Designing a minibinder against a bacteriocin-protection protein

Target, a bacterial bacteriocin-protection protein: MQQIYLKTRGQWRKWLAENHDRNTGIWLVFYKKETGVPTLEYDDVIEEALCFGWVDSIIKKLDENRYIRKLTPRKDDSKWSATNIRRAEQLIQQGLMTKAGIKKIGAARKGGVYKPAKPPQVSIKMPAELERALRKNKQARNYFAHLAPSYQRHFIGWVVIAKRPETRSKRIKESIQLLAQGKKLGLK

Starting binder: SRSRRRLRRLIRRLLRILDDDDEDSSEANRLIEEILDIRAEMGGGEEIVIENPDQLKDFLRRILREQ

Predicted structure:
Amino acid sequence: MQQIYLKTRGQWRKWLAENHDRNTGIWLVFYKKETGVPTLEYDDVIEEALCFGWVDSIIKKLDENRYIRKLTPRKDDSKWSATNIRRAEQLIQQGLMTKAGIKKIGAARKGGVYKPAKPPQVSIKMPAELERALRKNKQARNYFAHLAPSYQRHFIGWVVIAKRPETRSKRIKESIQLLAQGKKLGLK
Amino acid sequence: SRSRRRLRRLIRRLLRILDDDDEDSSEANRLIEEILDIRAEMGGGEEIVIENPDQLKDFLRRILREQ
Repeated sequence: MQQIYLKTRGQWRKWLAENHDRNTGIWLVFYKKETGVPTLEYDDVIEEALCFGWVDSIIKKLDENRYIRKLTPRKDDSKWSATNIRRAEQLIQQGLMTKAGIKKIGAARKGGVYKPAKPPQVSIKMPAELERALRKNKQARNYFAHLAPSYQRHFIGWVVIAKRPETRSKRIKESIQLLAQGKKLGLK
Repeated sequence: SRSRRRLRRLIRRLLRILDDDDEDSSEANRLIEEILDIRAEMGGGEEIVIENPDQLKDFLRRILREQ
């Protein structure tokens, strides 16, 4: 099974557009953030895979700086997580879903493995400190407001799970810097 | 059941990660989403809002006792 390293979401979408119906699976290569090597965002990878009727599965460590994730065509009878159902519904509304993805959803509905997404019953609240920091930076605030909810939750969750105050402050500063540059959180 | 055993495993993994700010932040976020998905599928009933890691730990420990 081929290993592929891609730098951008657009490269991944292009590869899927050209190969989704003639390839049985690949390993995508990811670099840890501390390496500084450009790497795909996980949610971007999953969103594009869903658009073309593909799915992720196994993650493996490749070495100290890299890991690989298996991406394959989704089998018609495979189960859909609630998270991936929500992603797929948002992608349809955004106009990003392709005919290949719609076909896989149709097959899953017929097989009873695609059910309506339920809203989560537990939510992670935005910390007041992050909210204040966003109010003070218009560029970061505007970008954050237009992010899909899953990417918003990445920033919120990352700050909320910080145990030490100095870690929380550092993560808030980094979040504002990334958001002001129009960047998602990425792998941490 | 398989879902209960998987839920317990994921909760225990997340509790260990929450004890150390320097570990696996992306894994923590993924575990939270997966735990919530499994709990929703099992018919978990309450709506709660989590604002900090102590509240998250308390919630996870309560779920673990219920299983």

All structures and effects described here come from computation, and none has been measured in an experiment.

Step 1. With L18→V/N52→V, predicted affinity is lower. In the starting binder, L18 of the first helix rests against target I161, while loop residue N52 only grazes target V160 and R168. The mutant cannot be placed reliably, so its contacts are unknown. A shorter valine may fail to reach I161, and its branched side chain suits helices less well, but either mutation could be responsible. The starting design remains the template, the best design so far.

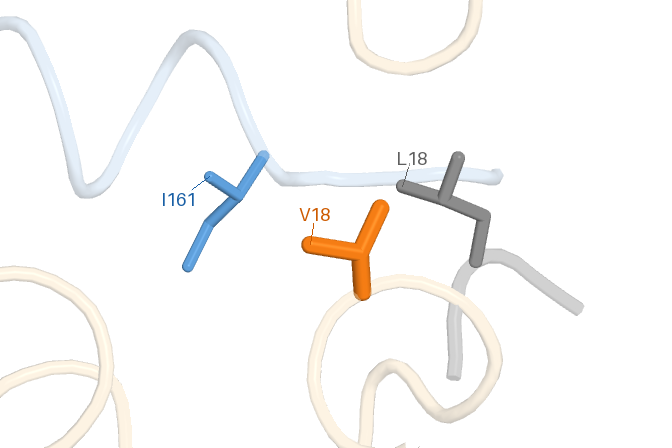
L18→V near target I161, with the old side chain in gray, the new one in orange and target residues in blue. Throughout, dashed lines are the polar contacts of just the one model drawn; the text follows the consensus of the predictions, so the two can differ.

Step 2. N29→L gives higher predicted affinity. Asparagine at this position in the binder's second helix makes only glancing contact with target H154, G157 and W158. Leucine settles against all three and also reaches L187. Glycine leaves room on the target helix between aromatic neighbors, and a nonpolar side chain probably fills that space better than an amide, which needs hydrogen-bond partners. Binder R30 also gains a hydrogen bond to the backbone of target K188. This variant becomes the template.

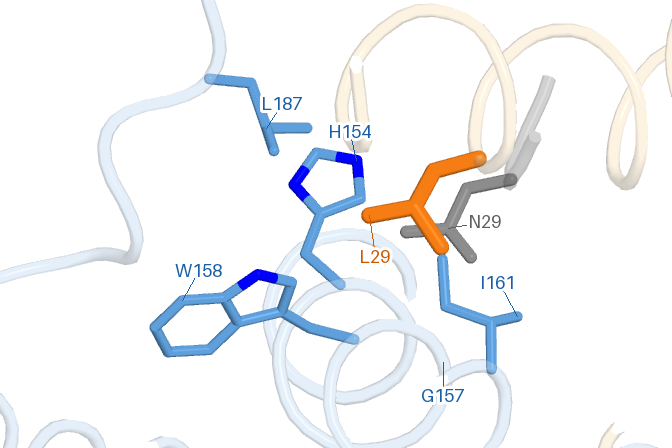
N29→L with target H154, G157, W158, I161 and L187.

Step 3. S25→A/D37→A/D58→A leaves predicted affinity essentially unchanged. In the second helix, S25 gives up its hydrogen bond to target R171, and the alanine lightly brushes target W158 and I161. D37, in the same helix, loses its salt bridge to target R86. Position 58, in the third helix, has no lasting contact either way. These polar links may be worth little, or gains and losses may cancel. The template is retained.

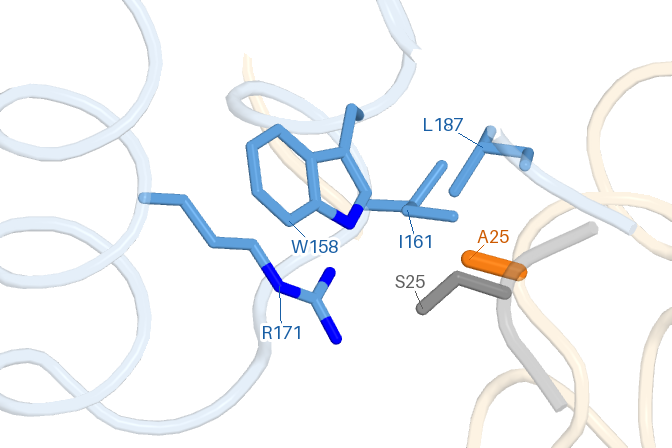
S25→A with target W158, I161, R171 and L187.

Step 4. Predicted affinity also stays about level after I48→V. This residue lies in the binder's strand, which forms backbone hydrogen bonds with target Q121 and S123. Valine keeps those bonds and adds contact with target V122. Both side chains are β-branched and well suited to strands, which plausibly explains the tolerance in this template. The mutation is not adopted.

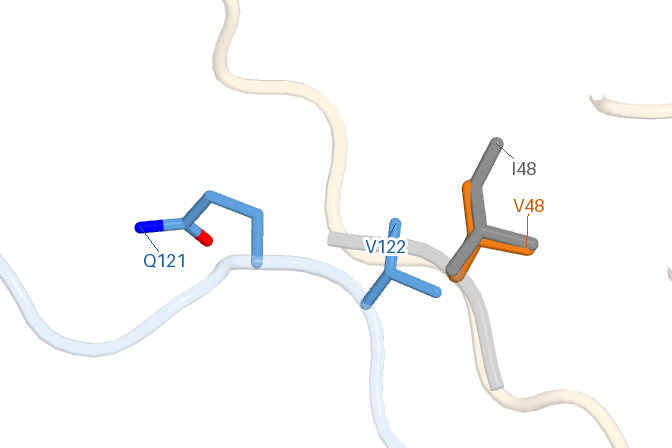
I48→V beside target Q121 and V122.

Step 5. The loop mutations D24→S/G45→N yield higher predicted affinity. D24 has no persistent partner, whereas serine comes just within reach of target K188. Position 45 trades a faint contact with target Q121 for one with P120. Nearby, binder S25 now lies against K188, although binder D22 loses a salt bridge to target R164 and L29 leaves target W158. Such small direct contacts do not clearly explain the gain; altered loop conformations may contribute. Both mutations enter the template.

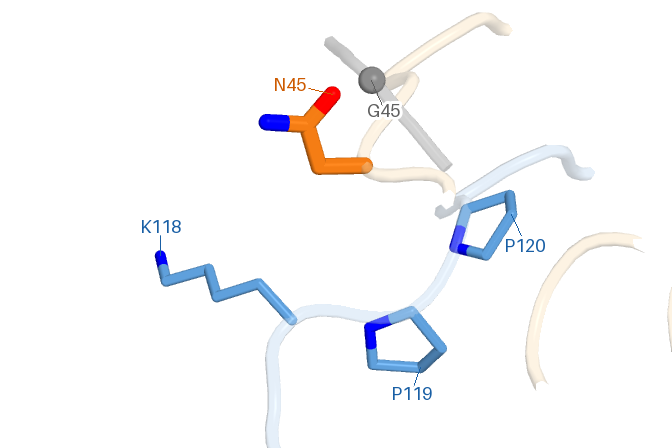
G45→N near target K118, P119 and P120, with the old binder superimposed on the new pose.

Step 6. For S25→A/A40→M/N52→S, predicted affinity is higher. The binder shifts on the target. Position 25 exchanges its hydrogen bonds to target W158 and R171 for nonpolar contact with W158 and I161, and its backbone now bonds to that of target K188. In the second helix, A40 touches target P119 and P120, while methionine keeps only P120. S52 stays at the margin, near target V160. A methyl group seems a reasonable match for tryptophan and isoleucine, but S25→A was also part of the neutral step 3, so it cannot take the credit alone. All three mutations are carried forward.

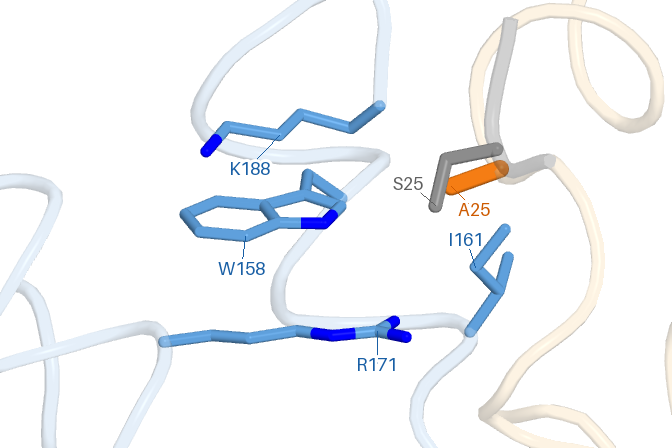
S25→A with target W158, I161, R171 and K188, the old binder overlaid on the new pose.

Step 7. S3→R/D22→E/S24→D results in much lower predicted affinity. Position 3, in the first helix, loses a faint contact with target K79. In the loop, E22 and the neighboring D21 form salt bridges with target R164, but restoring aspartate at 24 removes the serine's contact with target Y67. The pose moves, and binder A25 loses its backbone bond to target K188. New charge pairs evidently need not help, perhaps because they come with a poorer fit elsewhere. The template stands.

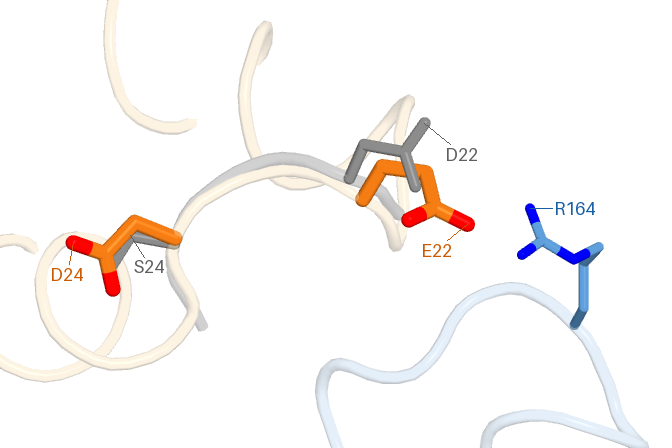
D22→E and S24→D with target R164, the old binder superimposed on the new pose.

Step 8. Higher predicted affinity follows E47→P/I50→V. Just before the binder's strand, proline keeps the contact that glutamate made with target Q121. Within the strand, valine preserves both the backbone bonds to target S123 and K125 and the contact with I124. The new interactions lie elsewhere: binder D19 forms a salt bridge with target K163, E33 hydrogen-bonds to target T83, and L36 meets target Q121, while D37 and M40 leave target P120. Proline may stiffen the entry to the strand, and valine may let it seat differently, but their effects are not separated. The pair joins the template.

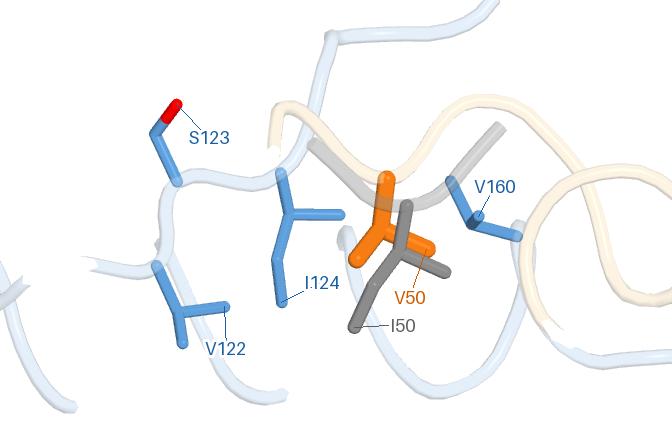
I50→V with target V122, S123, I124 and V160.

Step 9. After E41→M/V49→S, predicted affinity is far lower. Position 41, in the second helix, loses a marginal contact with target K79. In the strand, V49 skims target S123 and K125, and serine actually lies closer against K125. Farther away, binder A25 separates from target W158 and I161, and the salt bridge from D19 to target K163 breaks. Serine favors strands less than valine does, so a less stable strand is one possible cause. Neither mutation is kept.

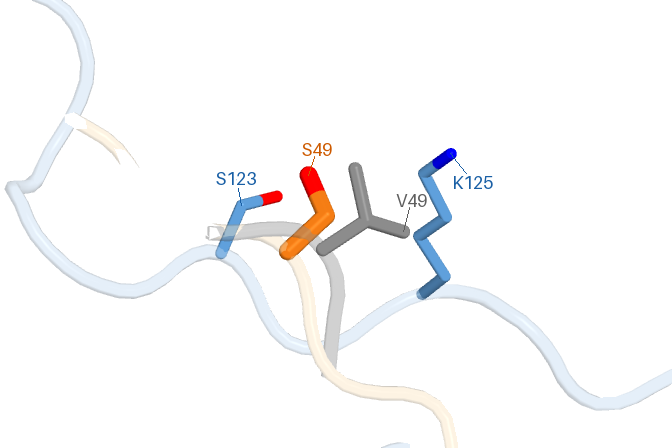
V49→S beside target S123 and K125.

Step 10. L36→Y/D37→A/E51→S makes predicted affinity sharply lower. In the second helix, tyrosine keeps the leucine's contacts with target Q121 and V122 and extends to P120. Alanine at 37 gives up the aspartate's contact with target A82, including a hydrogen bond to its backbone. Loop position 51 stays against target K125. Binder E33 loses its bond to target T83, and D19 its salt bridge. Release of the A82–T83 segment may matter, although D37→A was tolerated within step 3, on an earlier template. The variant is set aside.

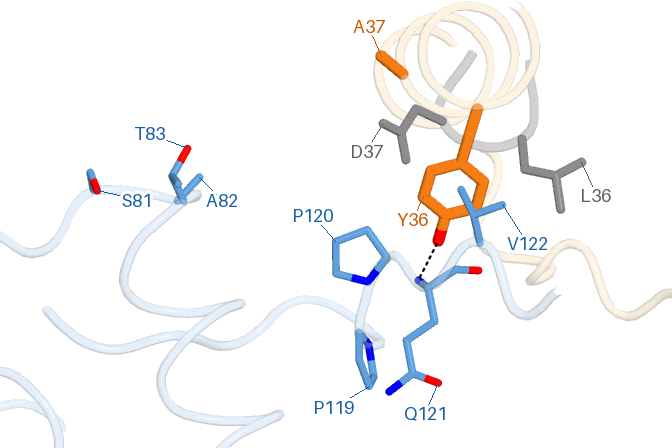
L36→Y and D37→A with target S81, A82, T83, P119, P120, Q121 and V122.

Step 11. Combining L36→Y/I48→V likewise gives far lower predicted affinity. Here the tyrosine hydrogen-bonds to the backbone of target P119 and still touches Q121. V48 retains the strand's backbone bonds, but the pose shifts and neither position touches target V122 any longer. Binder A25 also leaves target I161. Since both variants containing Y36 fare poorly, the ring may be too bulky here, though it is never tested alone. The template does not change.

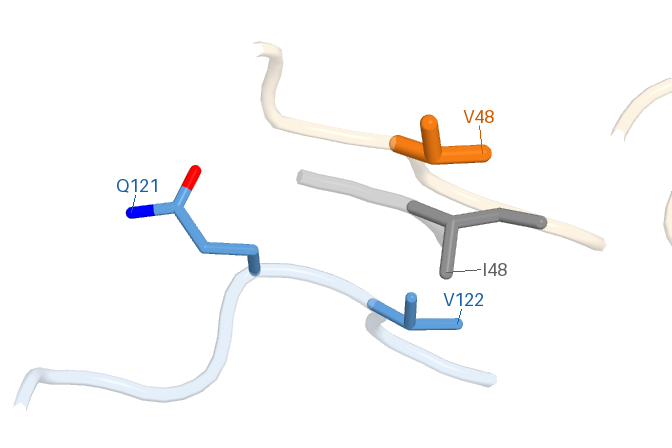
I48→V near target Q121 and V122.

Step 12. Predicted affinity is much lower with I48→V/E51→S. Locally, little changes: V48 keeps its backbone bonds and its contact with target V122, and S51 still meets target K125. Yet binder A25 loses target W158 and I161, and D19 loses target K163. Removing a negative charge beside a lysine could be costly, or the valine tolerated in step 4 may suit this later template less well. The contacts do not settle the question, and both mutations are dropped.

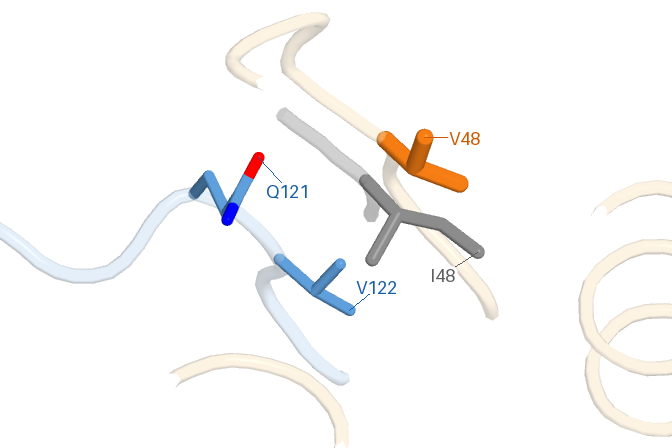
I48→V alongside target Q121 and V122.

Step 13. L56→I/K57→I, in the third helix, produces a far lower predicted affinity. Neither original residue holds on to the target, and afterwards only I56 grazes target I161. Even so, binder E33 and D37 lose their hydrogen bonds to target T83 and A82, and P47 leaves target Q121. The effect is probably indirect, as adjacent β-branched residues may disturb the helix and the way it supports the binding face. The template is unchanged.

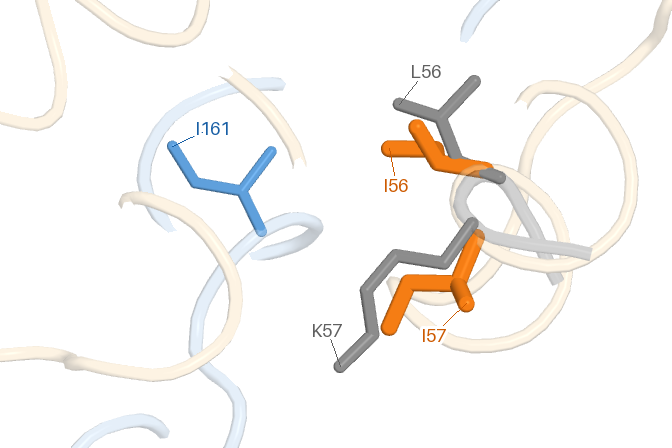
L56→I and K57→I near target I161.

Step 14. With E27→Y/E46→K, predicted affinity is markedly lower. Tyrosine at 27, in the second helix, touches target I59 as glutamate did, and loop position 46 remains only loosely near target Q121. Elsewhere, binder E33 loses its salt bridge to target R153, I32 leaves target V122, and A25 leaves target I161. Both mutations make the binder more positive, which may be unfavorable against a surface rich in lysine and arginine. They are not retained.

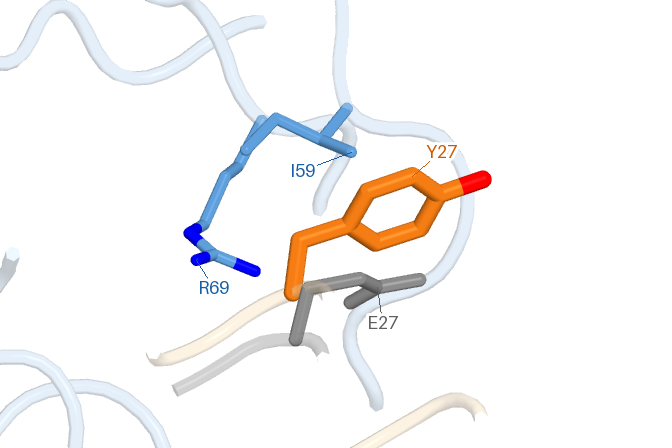
E27→Y with target I59 and R69.

Step 15. I32→S/E33→L leads to far lower predicted affinity. In the template, these second-helix residues both lie against target V122, and E33 also hydrogen-bonds to target T83 and forms a salt bridge with R153. No dependable pose emerges for the mutant. The likely problem is chemical mismatch: serine offers little nonpolar surface to V122, and leucine can make neither polar interaction. The two losses cannot be weighed separately, and the template is kept.

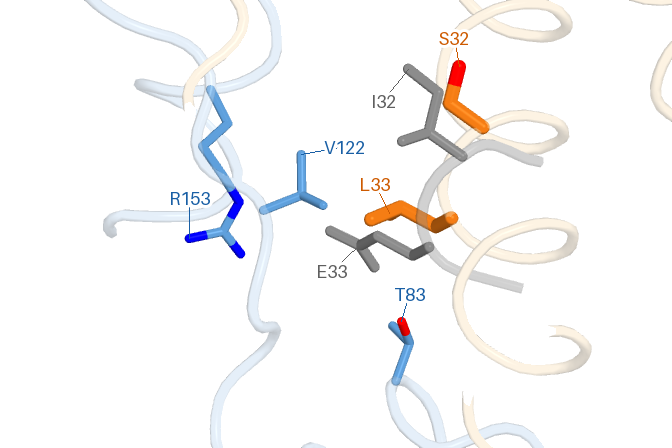
I32→S and E33→L with target T83, V122 and R153.

The best design overall is the template from step 8, carrying D24→S/S25→A/N29→L/A40→M/G45→N/E47→P/I50→V/N52→S. Its interface is modelled with confidence, and its predicted affinity is much higher than that of the starting binder.

Final binder: SRSRRRLRRLIRRLLRILDDDDESASEALRLIEEILDIRMEMGGNEPIVVESPDQLKDFLRRILREQ

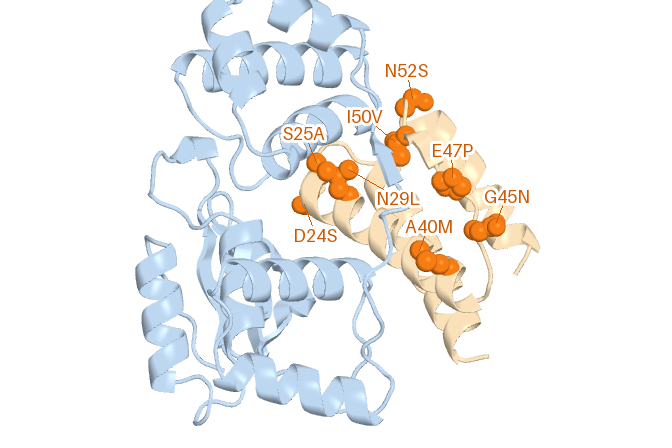
The final complex, with the target in pale blue, the binder in pale orange and side chains that differ from the start as orange spheres.

For this target, the predictions favor nonpolar cover along the helix bearing G157, W158 and I161. Leucine at binder position 29 has the clearest support, since it helps as a single mutation, and A25, L18 and P53 complete the patch. They also favor a binder strand paired with the backbone of target Q121, S123 and K125, with β-branched residues at 48 to 50 and proline just ahead. Binder I32, L36 and I48 supply aliphatic contact with target V122, V50 covers target I124, and M40 lies against target K118 and Q121.

Around this core, the favored binder has well-placed acidic side chains: D19 for target K163, D21 for the target segment from A162 to T167, E33 for target T83 and R153, D37 for the backbone of target A82, and E51 beside target K125. A small residue at 25 accompanies backbone bonding to target K188.

The predictions discourage tyrosine at 36, serine at 32 or 49, removal of the acids at 27, 33 or 51, and paired isoleucines in the third helix, although each warning rests on combined mutations. An added salt bridge is no guarantee of higher predicted affinity when contacts elsewhere are lost.